The target is the bacterial small ribosomal subunit protein uS15: MSLDKGTKEEITKKFQLHEKDTGSADVQIAILTEHITELKEHLKRSPKDQNSRLALLKLVGQRRKLLEYLNSTDTERYKNLIARLNLRK

The starting design is a 94-residue minibinder: SEEETDRAIAILKKYLRLLEEGGPAFDLFKEAFFELIMEGIELSEDVLEAFAHKFEEMEELHERGEEEEVREIAISVLKKAIRLFEEERRRERQ

In silico complex, binder last:
């Protein structure tokens, strides 16, 4: 996992449902989204990095599973989160 | 760009043809994704999701030796990715 602690804390603060939320689907999806962005930028510089290419696919899949879960349990939170992260389904 | 989109479609069609000819399905699926990255092609969220959606399932099927199920899924994903790029190209022309 290459996302640093300060970045995770910033994202947690922005997406937390309440002050002590560190693990909700919203927070986890936001952290995954930032990690995916960092991997995409890394791969522009180092496209031959096989581990990063596989990691990108796995992280996108993990985010998809969490988004599907959120949509099934709280559609309004899902719609809000999709809009905030500029994601499409 | 339109040039980048055309390259992406050409890459995907190459691997689609290799899949249809009976090549190693899971390897070809991964190589298609890797070649798009190697060529510097910008992958939209929709394209990334298309590749990622069935990746874990294909990996499991591949480990069980279910080559033809992997092939069917890989072909479906590559066709969807081509359609997504073609839709992007159509919007750019209009």
């Amino acid at each position: 996992m290459s996302l640093d602690k300060g970045t995770k804390e910033e994202i947690t603060k922005k997406f937390q449902l309440h002050e002590k939320d560190t693990g909700s689907a919203d927070v986890q999806i936001a952290i995954l989204t930032e990690h995916i962005t960092e991997l995409k930028e890394h791969l522009k510089r180092s496209p031959k990095d096989q581990n990063s290419r596989l990691a990108l696919l796995k992280l996108v899949g993990q985010r998809r599973k969490l988004l599907e879960y959120l949509n099934s349990t709280d559609t309004e939170r899902y719609k809000n989160l999709i809009a905030r992260l500029n994601l499409r389904k | 760009s339109e040039e980048e989109t055309d390259r992406a479609i050409a890459i995907l069609k190459k691997y689609l043809r290799l899949l249809e000819e009976g090549g190693p399905a899971f390897d070809l699926f991964k190589e298609a994704f890797f070649e798009l990255i190697m060529e510097g092609i910008e992958l939209s969220e929709d394209v990334l999701e298309a590749f990622a959606h069935k990746f874990e399932e294909m990996e499991e099927l591949h480990e069980r030796g279910e080559e033809e199920e992997v092939r069917e899924i890989a072909i479906s994903v590559l066709k969807k990715a081509i359609r997504l790029f073609e839709e992007e190209r159509r919007r750019e022309r209009q």

The site on uS15 is mostly helical. Its hydrophobic residues, including L43, L54, L56, L57 and V60, lie among positively charged ones such as K40, K44, R53, R63, R64 and K65. The binder meets it with helices 2, 3 and 4 and the loops between them.

All structures and binding outcomes here are computational estimates, and none has been measured. Each variant is made from the running best and compared with it, and every swap is in the binder.

The first variant, E42->D + E45->D + A52->S, is predicted to be tolerated. Shortening the acid at loop position 42 removes its salt bridges to target K40 and K44. On helix 3, D45 still pairs with target R63 but no longer reaches L87, while S52 rests against target L57 and V60 as alanine does. With no clear benefit, the starting design stays.

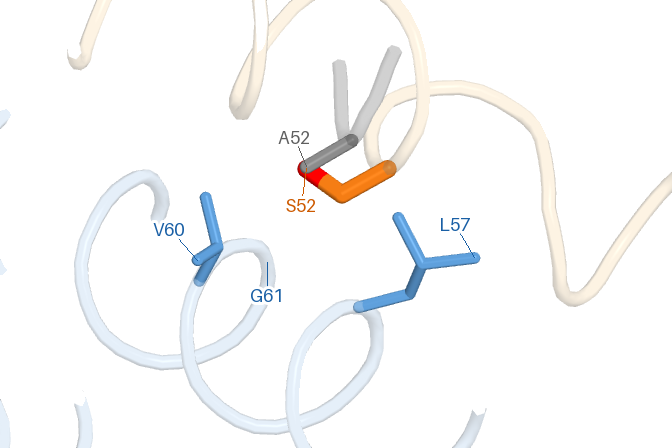
A52->S beside target L57, V60 and G61, with the old side chain in gray, the new one in orange and target residues in blue. The close-ups each come from a single predicted structure, whose polar contacts are dashed; the text follows the consensus of the predictions, so the two can differ.

L48->R is a predicted loss. The leucine, on helix 3, nestles against target K40, L56 and V60, and with arginine the binder cannot be placed reliably. A positive charge probably suits neither the hydrophobic surface nor the neighboring lysine.

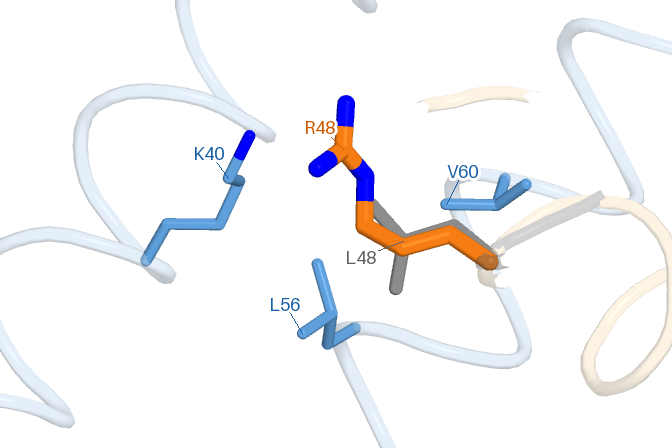
L48->R laid onto the earlier design's pose, with target K40, L56 and V60.

F29->H is predicted to be strongly advantageous and becomes the running best. Neither side chain at this helix 2 position makes steady contact with the target. Elsewhere, binder E45 takes over from E42 in pairing with target K40 and leaves target L87. These shifts do not explain so large a gain, which may arise within the binder's own fold.

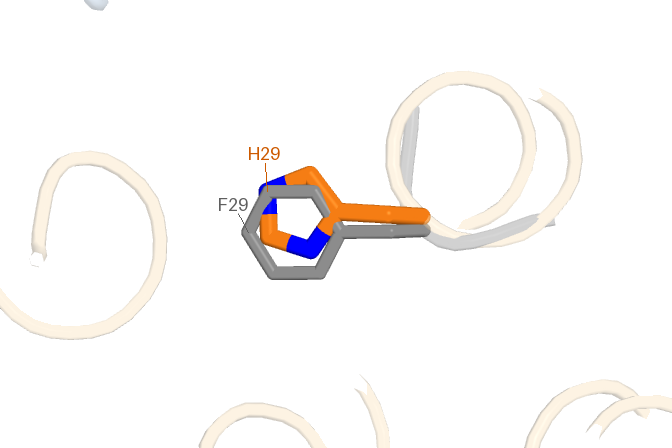
F29->H, with no target residue near enough to be drawn.

I37->V + A52->V is predicted to be severely damaging. In the running best, I37 on helix 2 lies against target L43, P47 and R53, and A52 against target L57 and V60. The variant has no dependable pose. Trimming one side chain could leave a gap and enlarging the other could crowd the target helix, but the effects cannot be separated.

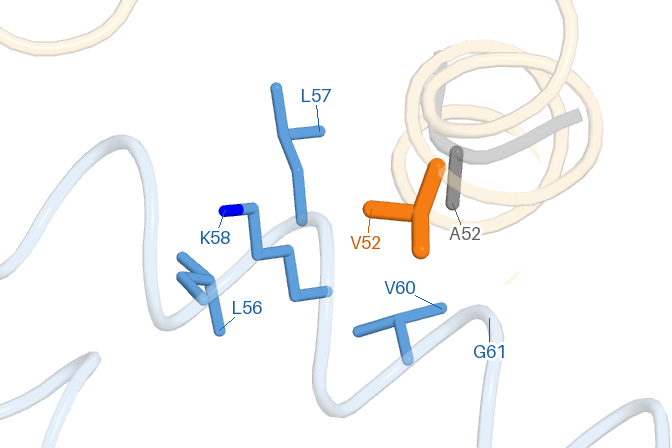
A52->V laid onto the earlier design's pose, near target L57, V60 and G61.

M38->I + L48->W brings a large predicted loss. It replaces a helix 2 methionine that touches target P47 and K48, along with the leucine facing target K40, L56 and V60. How this variant would dock is uncertain. Tryptophan may be too bulky for the leucine's place, though the other swap could contribute.

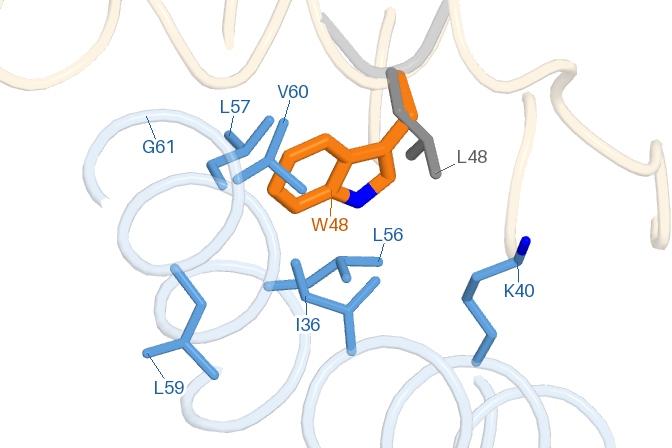
L48->W laid onto the earlier design's pose, among target I36, K40, L56 and V60.

M38->E + E72->K is predicted to be helpful, and both swaps are carried forward. E38 gives up the methionine's contact with target P47, keeps K48 and adds a salt bridge to R53. Position 72, on helix 5, has no steady target contact before or after. An acid is a plausible match for this basic patch, but neither swap can be credited alone.

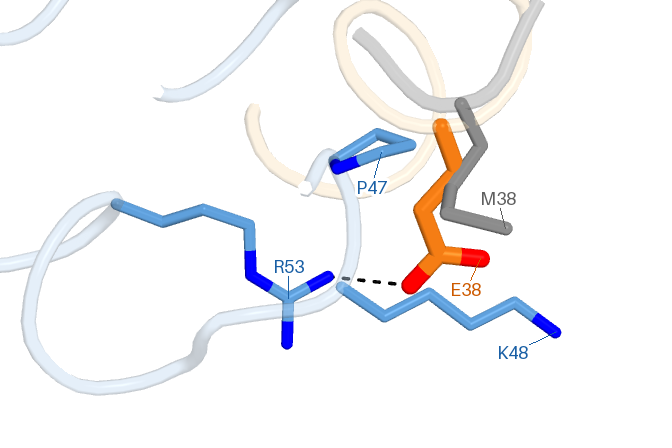
M38->E with target P47, K48 and R53.

E49->S + A52->G + K80->E is a predicted gain and becomes the running best. On helix 3, S49 trades the glutamate's contact with target V60 and salt bridge to R64 for hydrogen bonds to R64, including a backbone bond. G52 only grazes target V60, G61 and R64, where alanine presses on V60. Position 80, on helix 5, makes no steady contact either way.

Removing the alanine's methyl group may let the helices settle differently. Binder K30 now meets target L57, binder L43 forms a backbone hydrogen bond to target K40, and binder E45 exchanges target K40 for L87. Meanwhile, binder L48 loses touch with target L56.

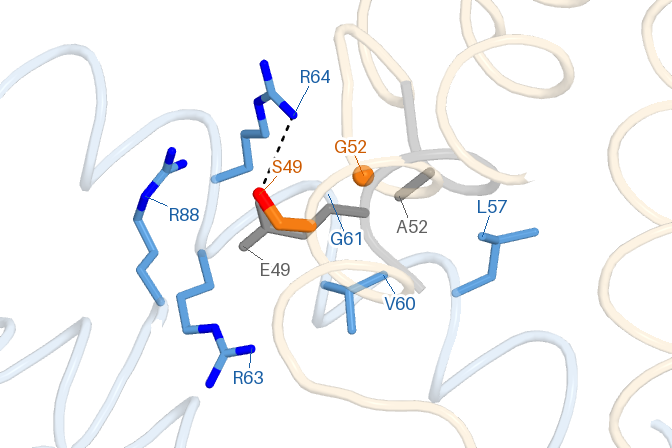
E49->S + A52->G with target V60, G61, R63 and R64.

F33->V + F34->D + L48->Y is predicted to be very harmful. On helix 2, F33 normally covers target L56 and L57, and F34 covers target R53 and L54, while binder L48 sits against target K40 and V60. With all three changed, no trustworthy pose emerges, probably because too much hydrophobic packing is disturbed at once.

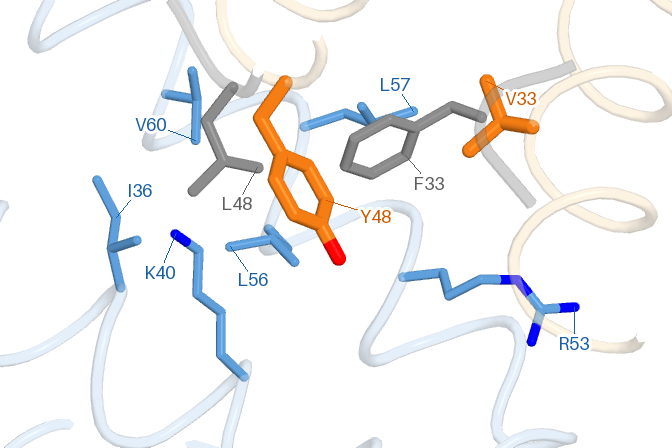
L48->Y + F33->V with target I36, K40, L56, L57 and V60.

For F33->I + L48->M + S49->T, the result is a large predicted loss. I33 keeps target L57 but loses L56, and M48 adds target I36 to the leucine's contacts. T49 merely brushes target V60 and R64, and hydrogen bonding to R64 disappears both here and at binder H53. Side-chain shape appears to matter even when the chemistry is conserved, though no single swap can be blamed.

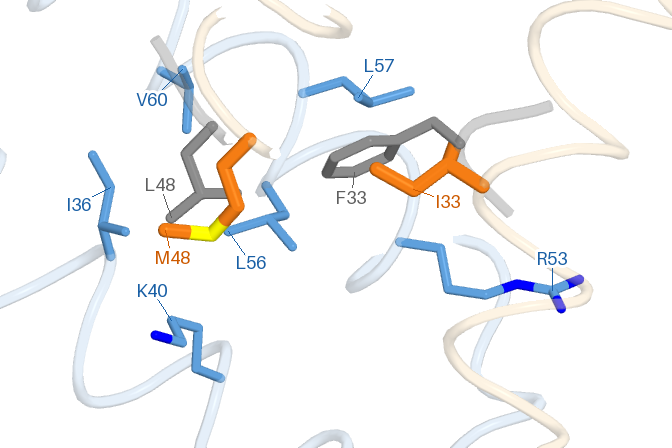
L48->M + F33->I with target I36, K40, L56, L57 and V60.

F34->D + A50->L + E59->L is predicted to be highly damaging. D34 forms a salt bridge with target R53 but gives up L54, and binder F33 loses target L56. Position 50 on helix 3 still only skims target R64, while position 59 on helix 4 loses a faint contact with target K58. The new charge pair may be poor compensation for the aromatic packing of helix 2.

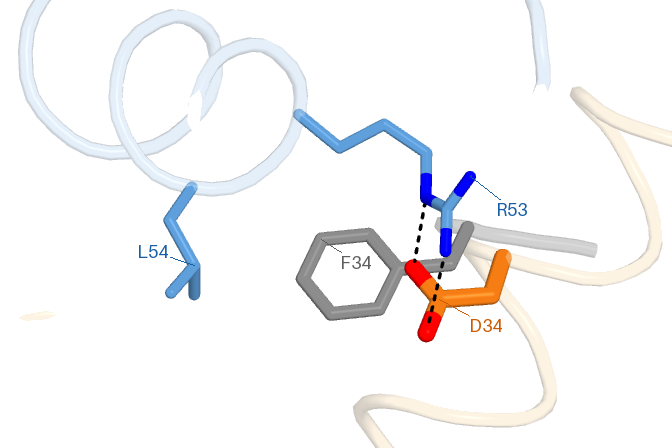
F34->D with target R53 and L54.

F34->N + I37->A produces a large predicted loss. The original side chains span target R53, L54, L43 and P47, and their smaller replacements leave the binder without a reliable placement. A polar amide and a methyl group probably cover too little of this surface.

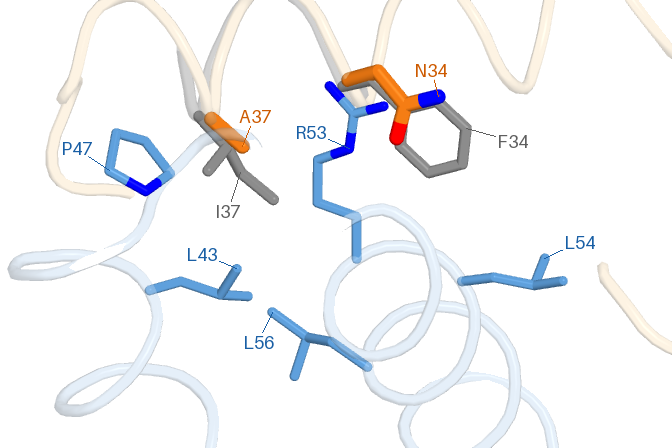
I37->A + F34->N laid onto the earlier design's pose, with target L43, P47, R53 and L54.

E42->R is predicted to be harmless, and the running best is unchanged. The loop loses its salt bridge to target K44 and the arginine finds no lasting partner, while binder E45 gains a salt bridge to target K40. Since even a charge reversal makes little difference, the pairing at position 42 looks dispensable.

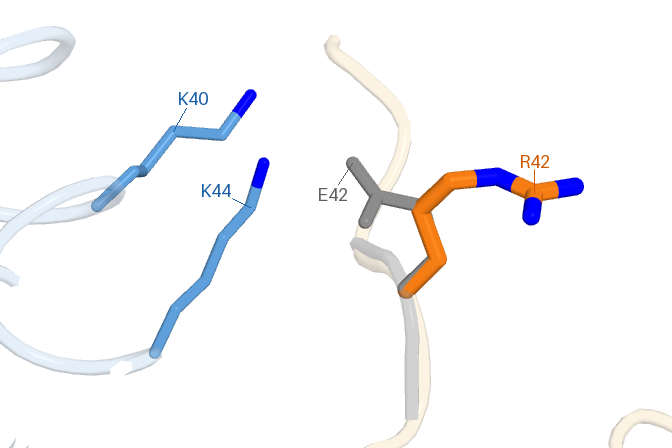
E42->R with target K40 and K44.

I37->F + S49->Y + E56->Y is predicted to be severely harmful. F37 keeps target L43 but exchanges P47 for L56. Y49 leans on target R64 without hydrogen bonding, and binder H53 loses its bond to that arginine too. On helix 4, Y56 replaces a salt bridge to target K65 with packing along K58, G61 and Q62 and hydrogen bonds to Q62 and the K58 backbone. These additions apparently fail to make up for what is disrupted.

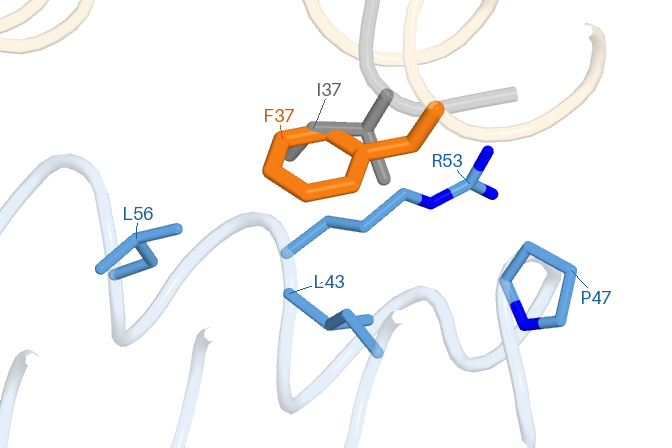
I37->F with target L43, P47, R53 and L56.

G52->A gives a large predicted loss. The restored methyl group presses on target V60, which glycine scarcely reaches. Elsewhere, binder K30 loses target L57, binder F34 loses target L54 to binder F55, and binder L43 loses its backbone bond to target K40. This swap isolates the glycine's value in the running best, and suggests that having no side chain here lets the wider interface seat better.

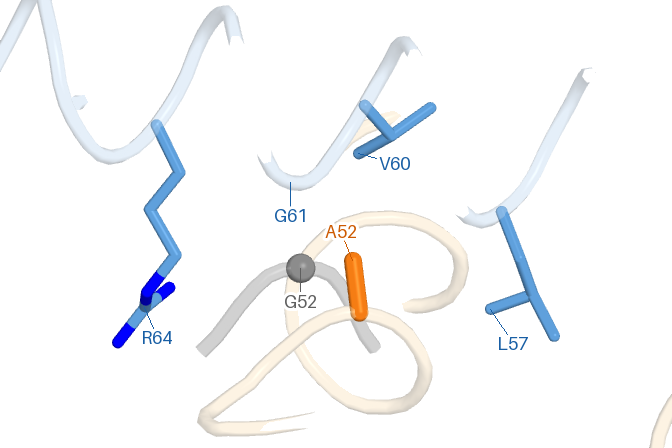
G52->A with target L57, V60, G61 and R64.

D46->P + F55->D + E59->L is predicted to be very damaging. Binder D46 and E59 have only glancing contacts with target R88 and K58, respectively, whereas F55 on helix 4 lies across target L57 and K58. The variant's pose is too uncertain to read. Replacing that ring with an acid is a likely cost, and proline could also alter helix 3.

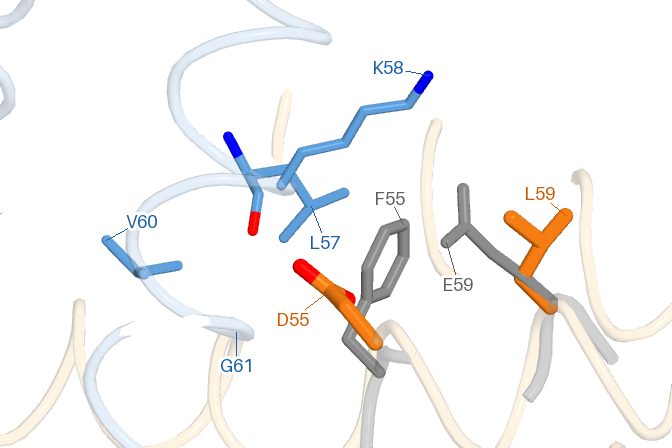
F55->D + E59->L laid onto the earlier design's pose, with target L57, K58, V60 and G61.

F33->L + S49->Q + H53->W is predicted to be tolerated, but is not carried forward. L33 holds target L57 while losing L56. Q49 retains the backbone hydrogen bond to target R64, and W53, in a loop, stays against that arginine without the histidine's hydrogen bond. Some of the bonding to R64 therefore seems optional, as does the contact with L56.

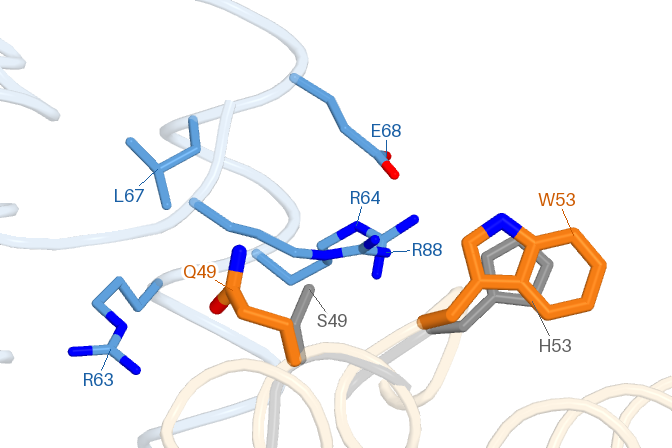
S49->Q + H53->W with target R63, R64, L67 and E68.

E38->G is predicted to be harmless, leaving the running best in place. Glycine gives up the contact with target K48 and the salt bridge to R53, and just brushes P47. This cautions against attributing the earlier gain from M38->E + E72->K to that salt bridge.

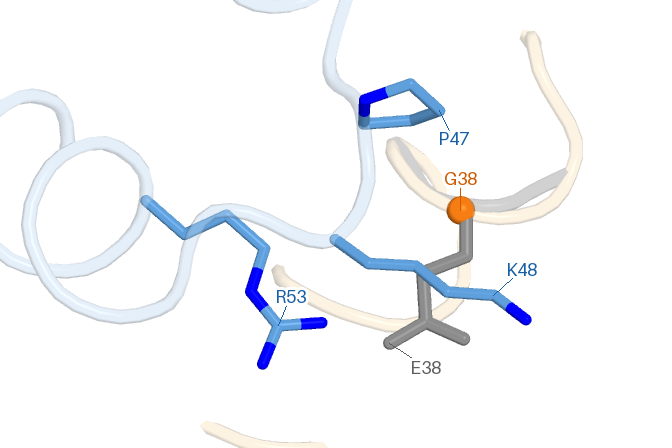
E38->G with target P47, K48 and R53.

The best design overall carries F29->H + M38->E + E49->S + A52->G + E72->K + K80->E. It is a large predicted gain over the start, with a confidently modelled interface.

Its sequence is: SEEETDRAIAILKKYLRLLEEGGPAFDLHKEAFFELIEEGIELSEDVLSAFGHKFEEMEELHERGEEEEVRKIAISVLKEAIRLFEEERRRERQ

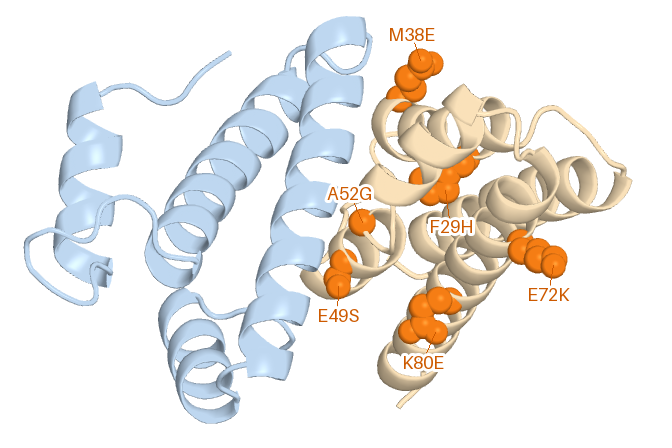
The whole final complex, with the target in pale blue, the binder in pale orange and side chains that differ from the start as orange spheres.

Against uS15, the predictions favor a closely fitted hydrophobic center, built from binder F33, F34, I37, L48 and F55 over target L43, L54, L56, L57 and V60. Leucine is preferred at 48, where every variant with a replacement fares worse. Phenylalanine at 34 and 55 and isoleucine at 37 look worth keeping, although that evidence comes from combined swaps, and position 33 can also take leucine.

The predictions also favor glycine at binder position 52, opposite target V60 and G61, and a residue at 49 that preserves the backbone hydrogen bond to target R64, such as serine or glutamine. Histidine at binder position 29 is strongly favored over phenylalanine despite making no steady contact.

Although the site is rich in positive charge, the salt bridges from binder positions 38 and 42 appear optional. The changes to avoid, on these predictions, are putting charges in the hydrophobic center, markedly shrinking or enlarging its side chains, and adding bulk at position 52.